How does a binder grip a surface crowded with negative charge? This site on a glutaredoxin family protein from Corynebacterium mixes aspartates and glutamates, which are costly to pull away from water, with exposed backbone and a few nonpolar side chains.

Target sequence: MIENFSTQPQTPTHHPTHHVDFVSRSTCGSCQRVLAQIRPVVDRFGATLRVIEVDADGVDQEWAMEFGDRVPVVLVDDEEIGCWEIDNEELIDALQG

Starting minibinder, 91 residues: SVDAFLATLSRSQKEQLLARVRRETRITRIEHRVKRLQIRALRKQLAEEGGNDPEIIRQIIRLQIIREIHKMILWRLNSLRESVVQSIANQ

Backbone model:
Amino acid sequence: MIENFSTQPQTPTHHPTHHVDFVSRSTCGSCQRVLAQIRPVVDRFGATLRVIEVDADGVDQEWAMEFGDRVPVVLVDDEEIGCWEIDNEELIDALQG
Amino acid sequence: SVDAFLATLSRSQKEQLLARVRRETRITRIEHRVKRLQIRALRKQLAEEGGNDPEIIRQIIRLQIIREIHKMILWRLNSLRESVVQSIANQ
Repeated sequence: MIENFSTQPQTPTHHPTHHVDFVSRSTCGSCQRVLAQIRPVVDRFGATLRVIEVDADGVDQEWAMEFGDRVPVVLVDDEEIGCWEIDNEELIDALQG
Repeated sequence: SVDAFLATLSRSQKEQLLARVRRETRITRIEHRVKRLQIRALRKQLAEEGGNDPEIIRQIIRLQIIREIHKMILWRLNSLRESVVQSIANQ
């Protein structure tokens, strides 16, 4: 599940890589639309993207407990930047930090 | 209606409103996260003390209620932001 652009010792020290988590649930009617909305932005900034399906086997229950009734939720580097409808300007700001 | 109110505003006023809505959203998200962290700490304390301290349980419930209020606020702020963005786009 975890995606990594590089491994040691090849990790570039001057190129920050952001990590995006997209928290989703199978009962979420808007989740696929919002994922499709943000994916081009994530790709444009070279960030990694992990989709957390909160009901999937093996997923830590903390994801469902924290976010499961507010999906979709987007986090950049473990900081929530939005839920339900994602403001792409705020996502861009987070990816430039 | 929100749309009727927005129609009375200039573009500059709508942009100021949007900035305020975004700021209030960010503040509410921060408080929502702070309360989650407080609940986590209290759950750890509760487990260390045998799982049945009624004062700790009451504090967790109070924080959970606050977080429910935060979710209602976030939902309304998201709805307002979308209306403002659409109103600006329609000018």

Every structure and every effect on binding described here is computed, not measured. Each step makes one change to the current lead, the best design so far.

## Step 1: Asparagine 78 to glutamine

The binder's Asn78, in helix 3, only grazes the target's Cys83 and Glu85. Changing it to glutamine weakens predicted binding. No reliable pose emerges, so we can only suspect that the longer side chain fits poorly.

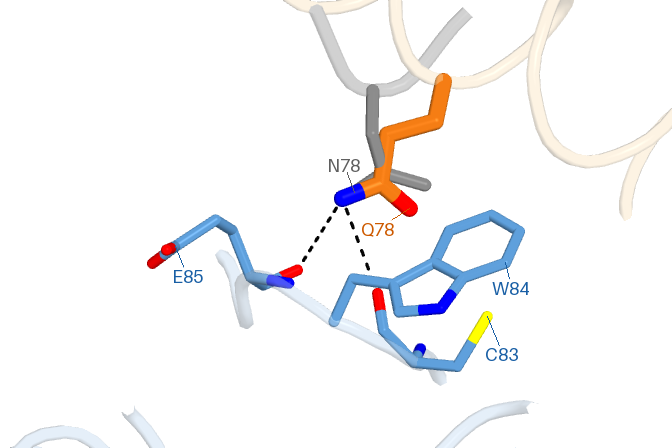
Asparagine 78 (gray) to glutamine (orange), with target Cys83, Trp84 and Glu85 (blue). Here and below, any dashes link polar atoms that lie close in one sampled model; a bond that most other predictions lack is treated as absent in the text.

## Step 2: Tryptophan 75 to lysine

The binder's Trp75, in helix 3, rests against target Trp84. With lysine there, the binder likely ranks below the current lead. Its placement is uncertain, but losing an aromatic contact is a plausible cause.

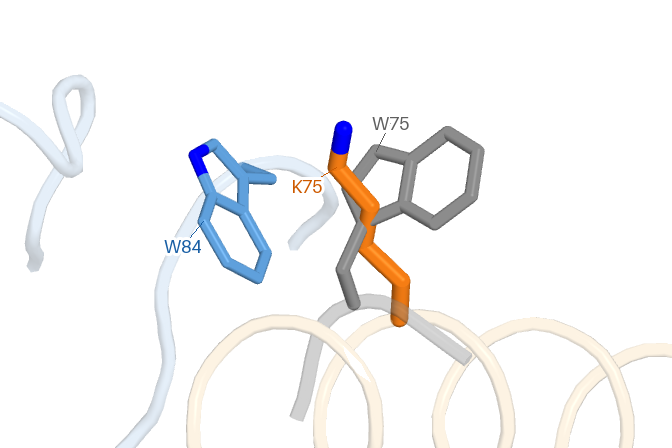
Tryptophan 75 to lysine, with target Trp84.

## Step 3: Arginine 29 to asparagine

In helix 2, the binder's Arg29 lies along the target's Glu80, Ile81 and Gly82, hydrogen-bonds to the Ile81 backbone and forms a salt bridge with target Glu90. Asparagine here likely disfavors complex formation. There is no dependable pose; perhaps this short, polar residue cannot cover the strand.

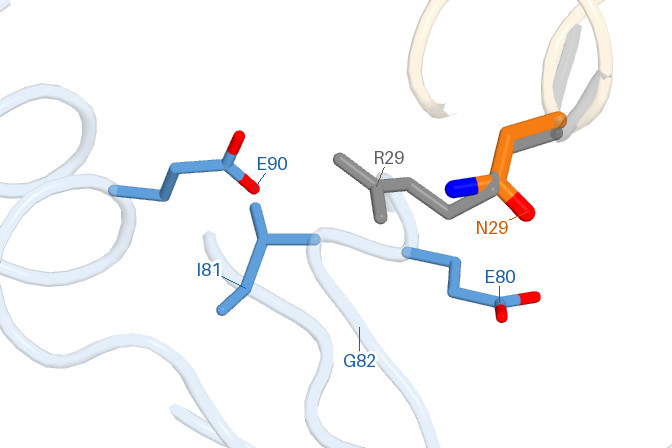
Arginine 29 to asparagine, overlaid on the earlier pose, with target Glu80, Ile81, Gly82 and Glu90.

## Step 4: Arginine 29 to tryptophan

The same binder arginine, lying along the target strand, now gives way to a large aromatic. With tryptophan, the complex is expected to be less stable. The pose is again unresolved, and the fused rings may be too bulky. The starting design remains the current lead.

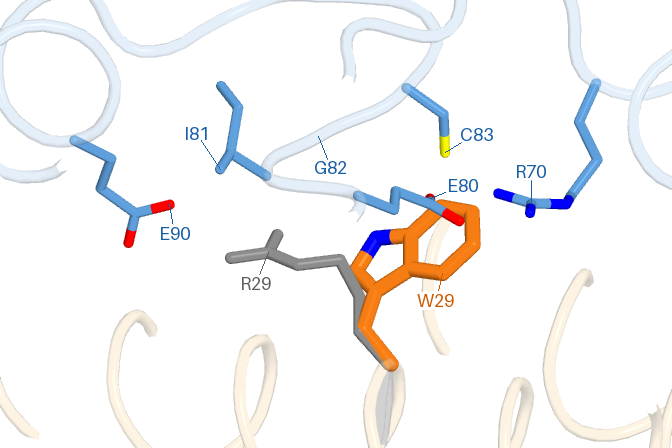
Arginine 29 to tryptophan, overlaid on the earlier pose, with target Arg70, Glu80 through Cys83, and Glu90.

## Step 5: Arginine 81 to histidine

The binder's Arg81, in helix 3, leans on target Asp87. For the histidine variant, predicted affinity improves, and the change is kept. Histidine retains that contact and adds a hydrogen bond to Asp87, suggesting that its compact ring places a donor better. Elsewhere, binder Asn78 gains a hydrogen bond to the target's Cys83 backbone, while binder Arg29 loses its bridge to target Glu90.

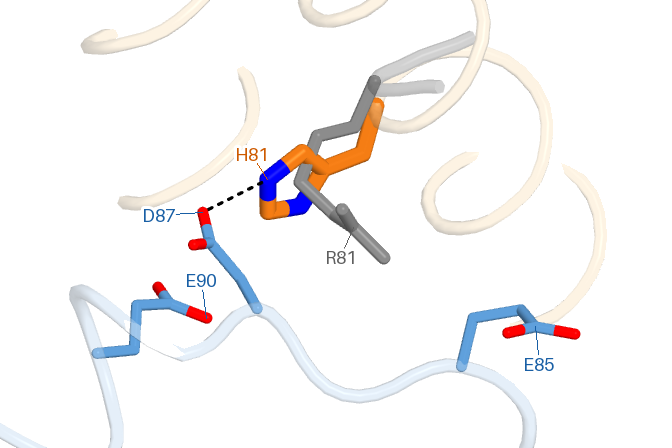
Arginine 81 to histidine, with target Glu85, Asp87 and Glu90.

## Step 6: Leucine 74 to isoleucine

The binder's Leu74, in helix 3, sits against target Trp84. Isoleucine greatly weakens predicted binding and leaves no trustworthy pose. These residues are isomers, so shape probably matters: branching next to the backbone changes packing and suits a helix less well.

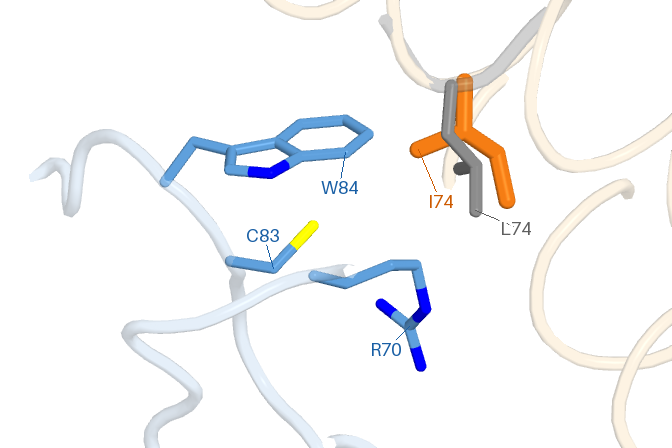
Leucine 74 to isoleucine, overlaid on the earlier pose, with target Arg70, Cys83 and Trp84.

## Step 7: Valine 85 to lysine

The binder's Val85, in helix 3, makes no lasting contact with the target. With lysine, the binder likely ranks far above the current lead, and replaces it. Lysine touches target Asp87 and forms salt bridges with it and Glu89, while binder Arg22 also gains a bridge to Glu89. Length and positive charge together probably bring these acids within reach.

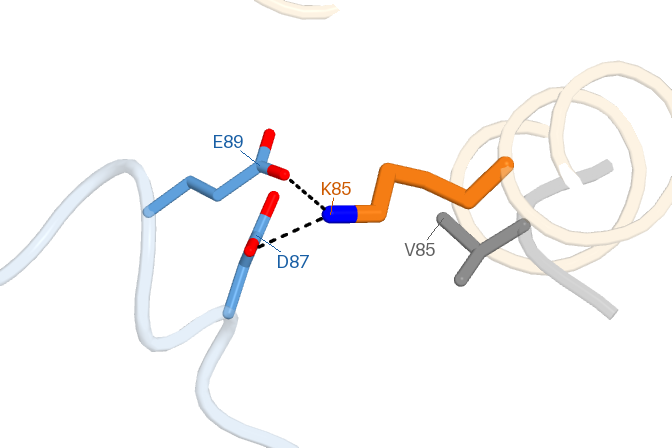
Valine 85 to lysine, with target Asp87 and Glu89.

## Step 8: Tryptophan 75 to phenylalanine

The binder's Trp75 still meets target Trp84. Phenylalanine in its place likely disfavors complex formation. The smaller ring keeps the contact but presumably covers less surface.

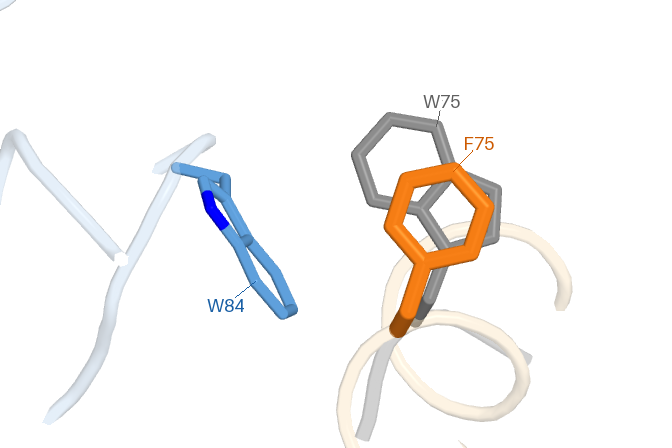
Tryptophan 75 to phenylalanine, with target Trp84.

## Step 9: Lysine 85 to serine

The binder's Lys85 pairs with target Asp87 and Glu89. If it becomes serine, the complex is predicted to be much less stable. Serine holds no steady contact, probably because it is short and uncharged. Binder Arg22 and Arg40 also lose bridges to target Glu89 and Glu62, respectively, although binder Arg33 gains a hydrogen bond to the target's Asp78 backbone.

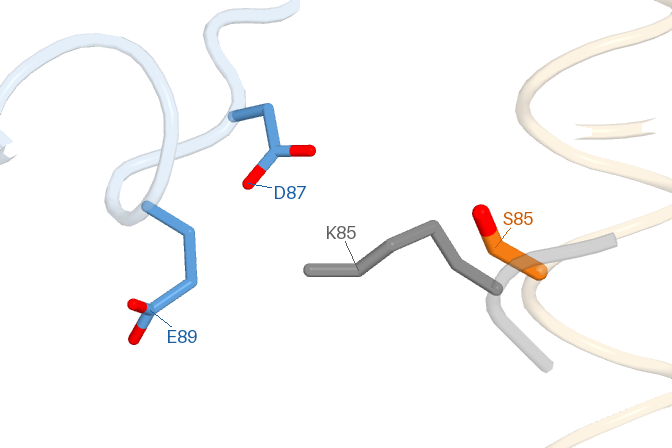
Lysine 85 to serine, with target Asp87 and Glu89.

## Step 10: Tryptophan 75 to lysine

Lysine again replaces the binder tryptophan that touches target Trp84, now in a design carrying His81 and Lys85. For this variant, computed affinity declines. Lysine does reach Trp84, but a flexible chain seems a poor substitute for a broad ring.

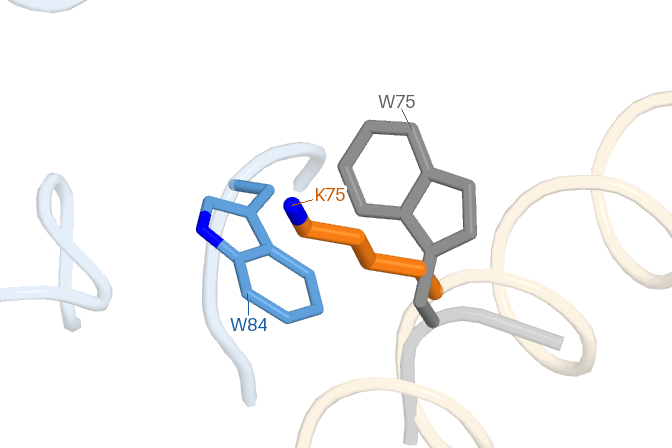
Tryptophan 75 to lysine, beside target Trp84.

## Step 11: Glutamate 68 to lysine

The binder's Glu68, in helix 3, lies near the similarly charged target Asp69. Reversing its charge with lysine sharply weakens modelled binding. Lysine finds no steady partner on the target, and the contacts do not explain the loss.

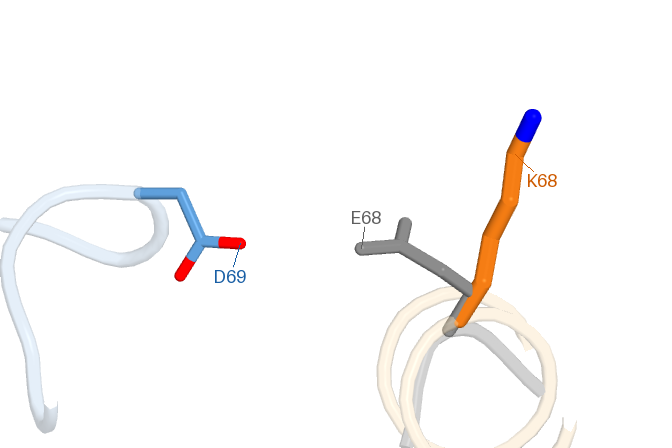
Glutamate 68 to lysine, with target Asp69.

## Step 12: Arginine 29 to phenylalanine

The binder's Arg29 now lies against target Glu80 and Ile81, salt-bridging the first and hydrogen-bonding to the backbone of the second. With phenylalanine, the binder likely ranks above the current lead, so the change carries forward. The ring spans target Glu80, Ile81, Gly82 and Cys83, and binder Arg33 settles against target Glu66. Glycine leaves the strand's surface open, which may suit a flat ring of this size.

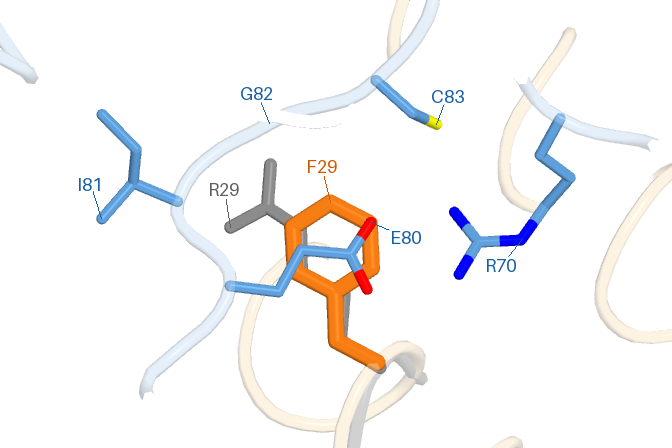
Arginine 29 to phenylalanine, with target Arg70 and Glu80 through Cys83.

## Step 13: Lysine 85 to isoleucine

In the current lead, Lys85 touches and salt-bridges target Asp87. Isoleucine likely disfavors complex formation strongly. No clear pose results, but isoleucine, like valine and serine, has no charge to offer the acid.

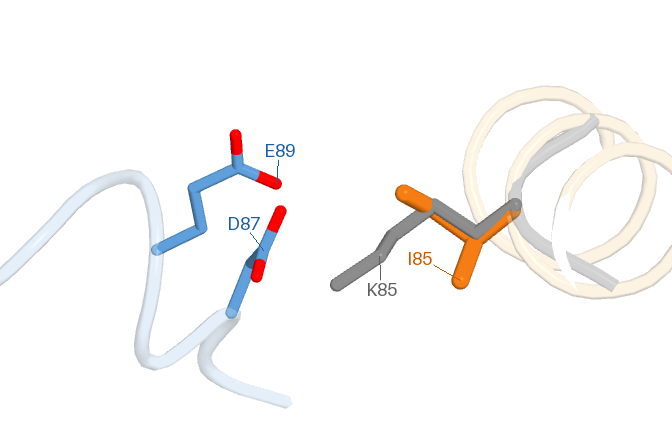
Lysine 85 to isoleucine, overlaid on the earlier pose, with target Asp87 and Glu89.

## Step 14: Arginine 22 to serine

The binder's Arg22, in helix 2, bridges to the target's Asp87 and Glu89 and rests on its Glu90. With serine, the complex is expected to be far less stable. Serine hydrogen-bonds to Glu90, apparently too little to replace the charge pairing. Binder Arg36 also loses a bridge to target Glu62.

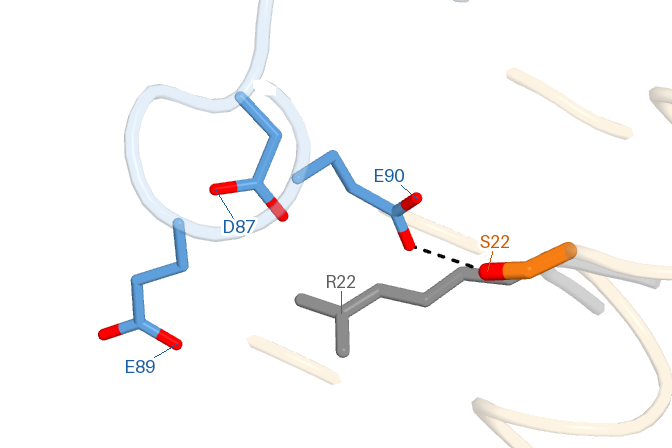
Arginine 22 to serine, with target Asp87, Glu89 and Glu90.

## Step 15: Histidine 81 to phenylalanine

The binder's His81 touches and hydrogen-bonds to target Asp87. For the phenylalanine variant, predicted affinity declines steeply. The ring contacts target Asp87 and Glu90 but offers neither a hydrogen bond, a likely cost. Other contacts shift too, with binder Leu74 leaving target Arg70.

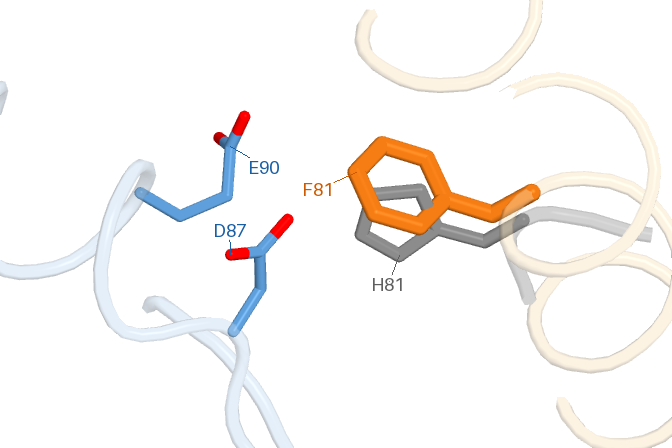
Histidine 81 to phenylalanine, with target Asp87 and Glu90.

## Step 16: Arginine 36 to phenylalanine

The binder's Arg36, in helix 2, salt-bridges target Glu62 and Glu66 and lies against the latter. Phenylalanine strengthens predicted binding and joins the current lead. It covers target Met65 and Glu66, and methionine's nonpolar side chain may repay the lost bridges. Binder His32, Arg33 and Arg40 also gain contacts with target Arg70, Asp78 and Glu62, respectively.

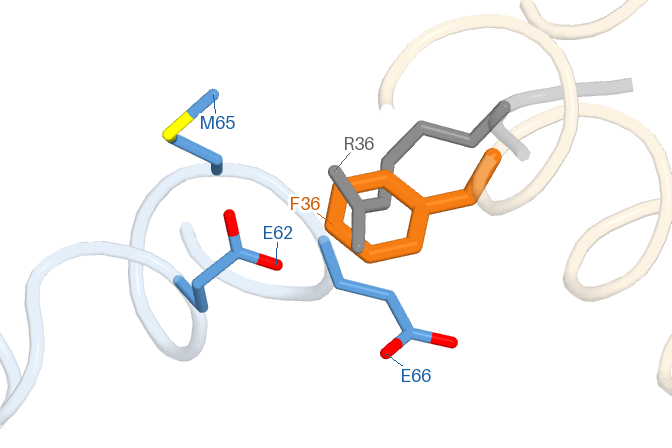
Arginine 36 to phenylalanine, with target Glu62, Met65 and Glu66.

## Step 17: Arginine 33 to valine

The binder's Arg33, in helix 2, pairs with target Glu66 and hydrogen-bonds to the target's Asp78 backbone. Valine likely disfavors complex formation by a wide margin. Its pose is uncertain, but its side chain can make neither interaction, which may explain the drop.

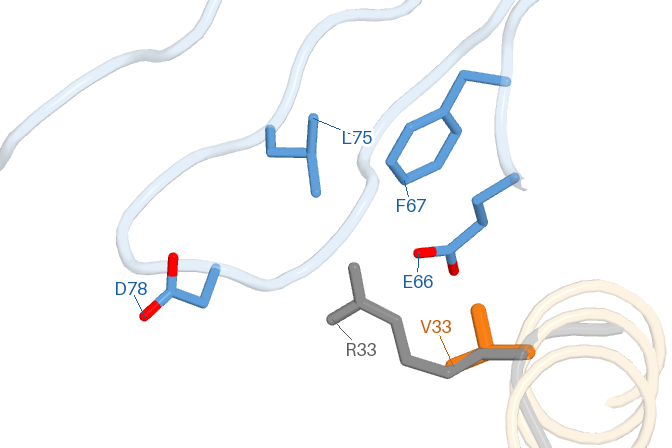
Arginine 33 to valine, overlaid on the earlier pose, with target Glu66, Phe67, Leu75 and Asp78.

## Step 18: Phenylalanine 29 to tyrosine

The binder's Phe29 covers the target strand from Glu80 to Cys83. With tyrosine, the complex is predicted to be less stable. Tyrosine keeps the contacts through Gly82 but trades packing against Cys83 for a hydrogen bond to its backbone. That bond may not repay the cost of fitting and desolvating the hydroxyl.

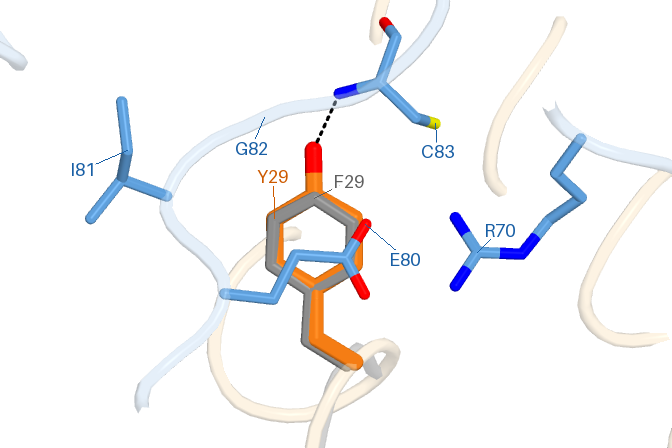
Phenylalanine 29 to tyrosine, with target Arg70 and Glu80 through Cys83.

## The resulting design

The overall best design comes from step 16 and is predicted to bind far better than the start. It carries arginine 29 to phenylalanine, arginine 36 to phenylalanine, arginine 81 to histidine and valine 85 to lysine.

Final sequence: SVDAFLATLSRSQKEQLLARVRRETRITFIEHRVKFLQIRALRKQLAEEGGNDPEIIRQIIRLQIIREIHKMILWRLNSLHESVKQSIANQ

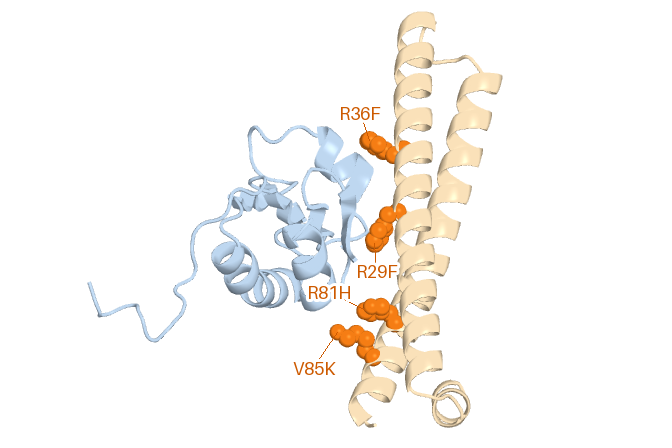
The final complex, with the target pale blue, the binder pale orange and the changed side chains as orange spheres.

The predictions favor long, positive side chains at binder positions 22 and 85, facing the acids around target Asp87, and at 33, facing target Glu66. At binder position 81 they favor histidine, a compact hydrogen-bond donor, and at 78 asparagine, which meets the target backbone.

Elsewhere they favor closely fitted nonpolar groups on the binder: phenylalanine at 29 over the target strand, phenylalanine at 36 beside target Met65, and Leu74 and Trp75 against target Trp84.

They argue against short, uncharged replacements at binder positions 22, 33 and 85, a nonpolar ring at 81, smaller side chains at 75, and lysine at 68 despite the nearby acid. Even near matches, such as tyrosine at 29, isoleucine at 74 and glutamine at 78, are predicted to cost binding.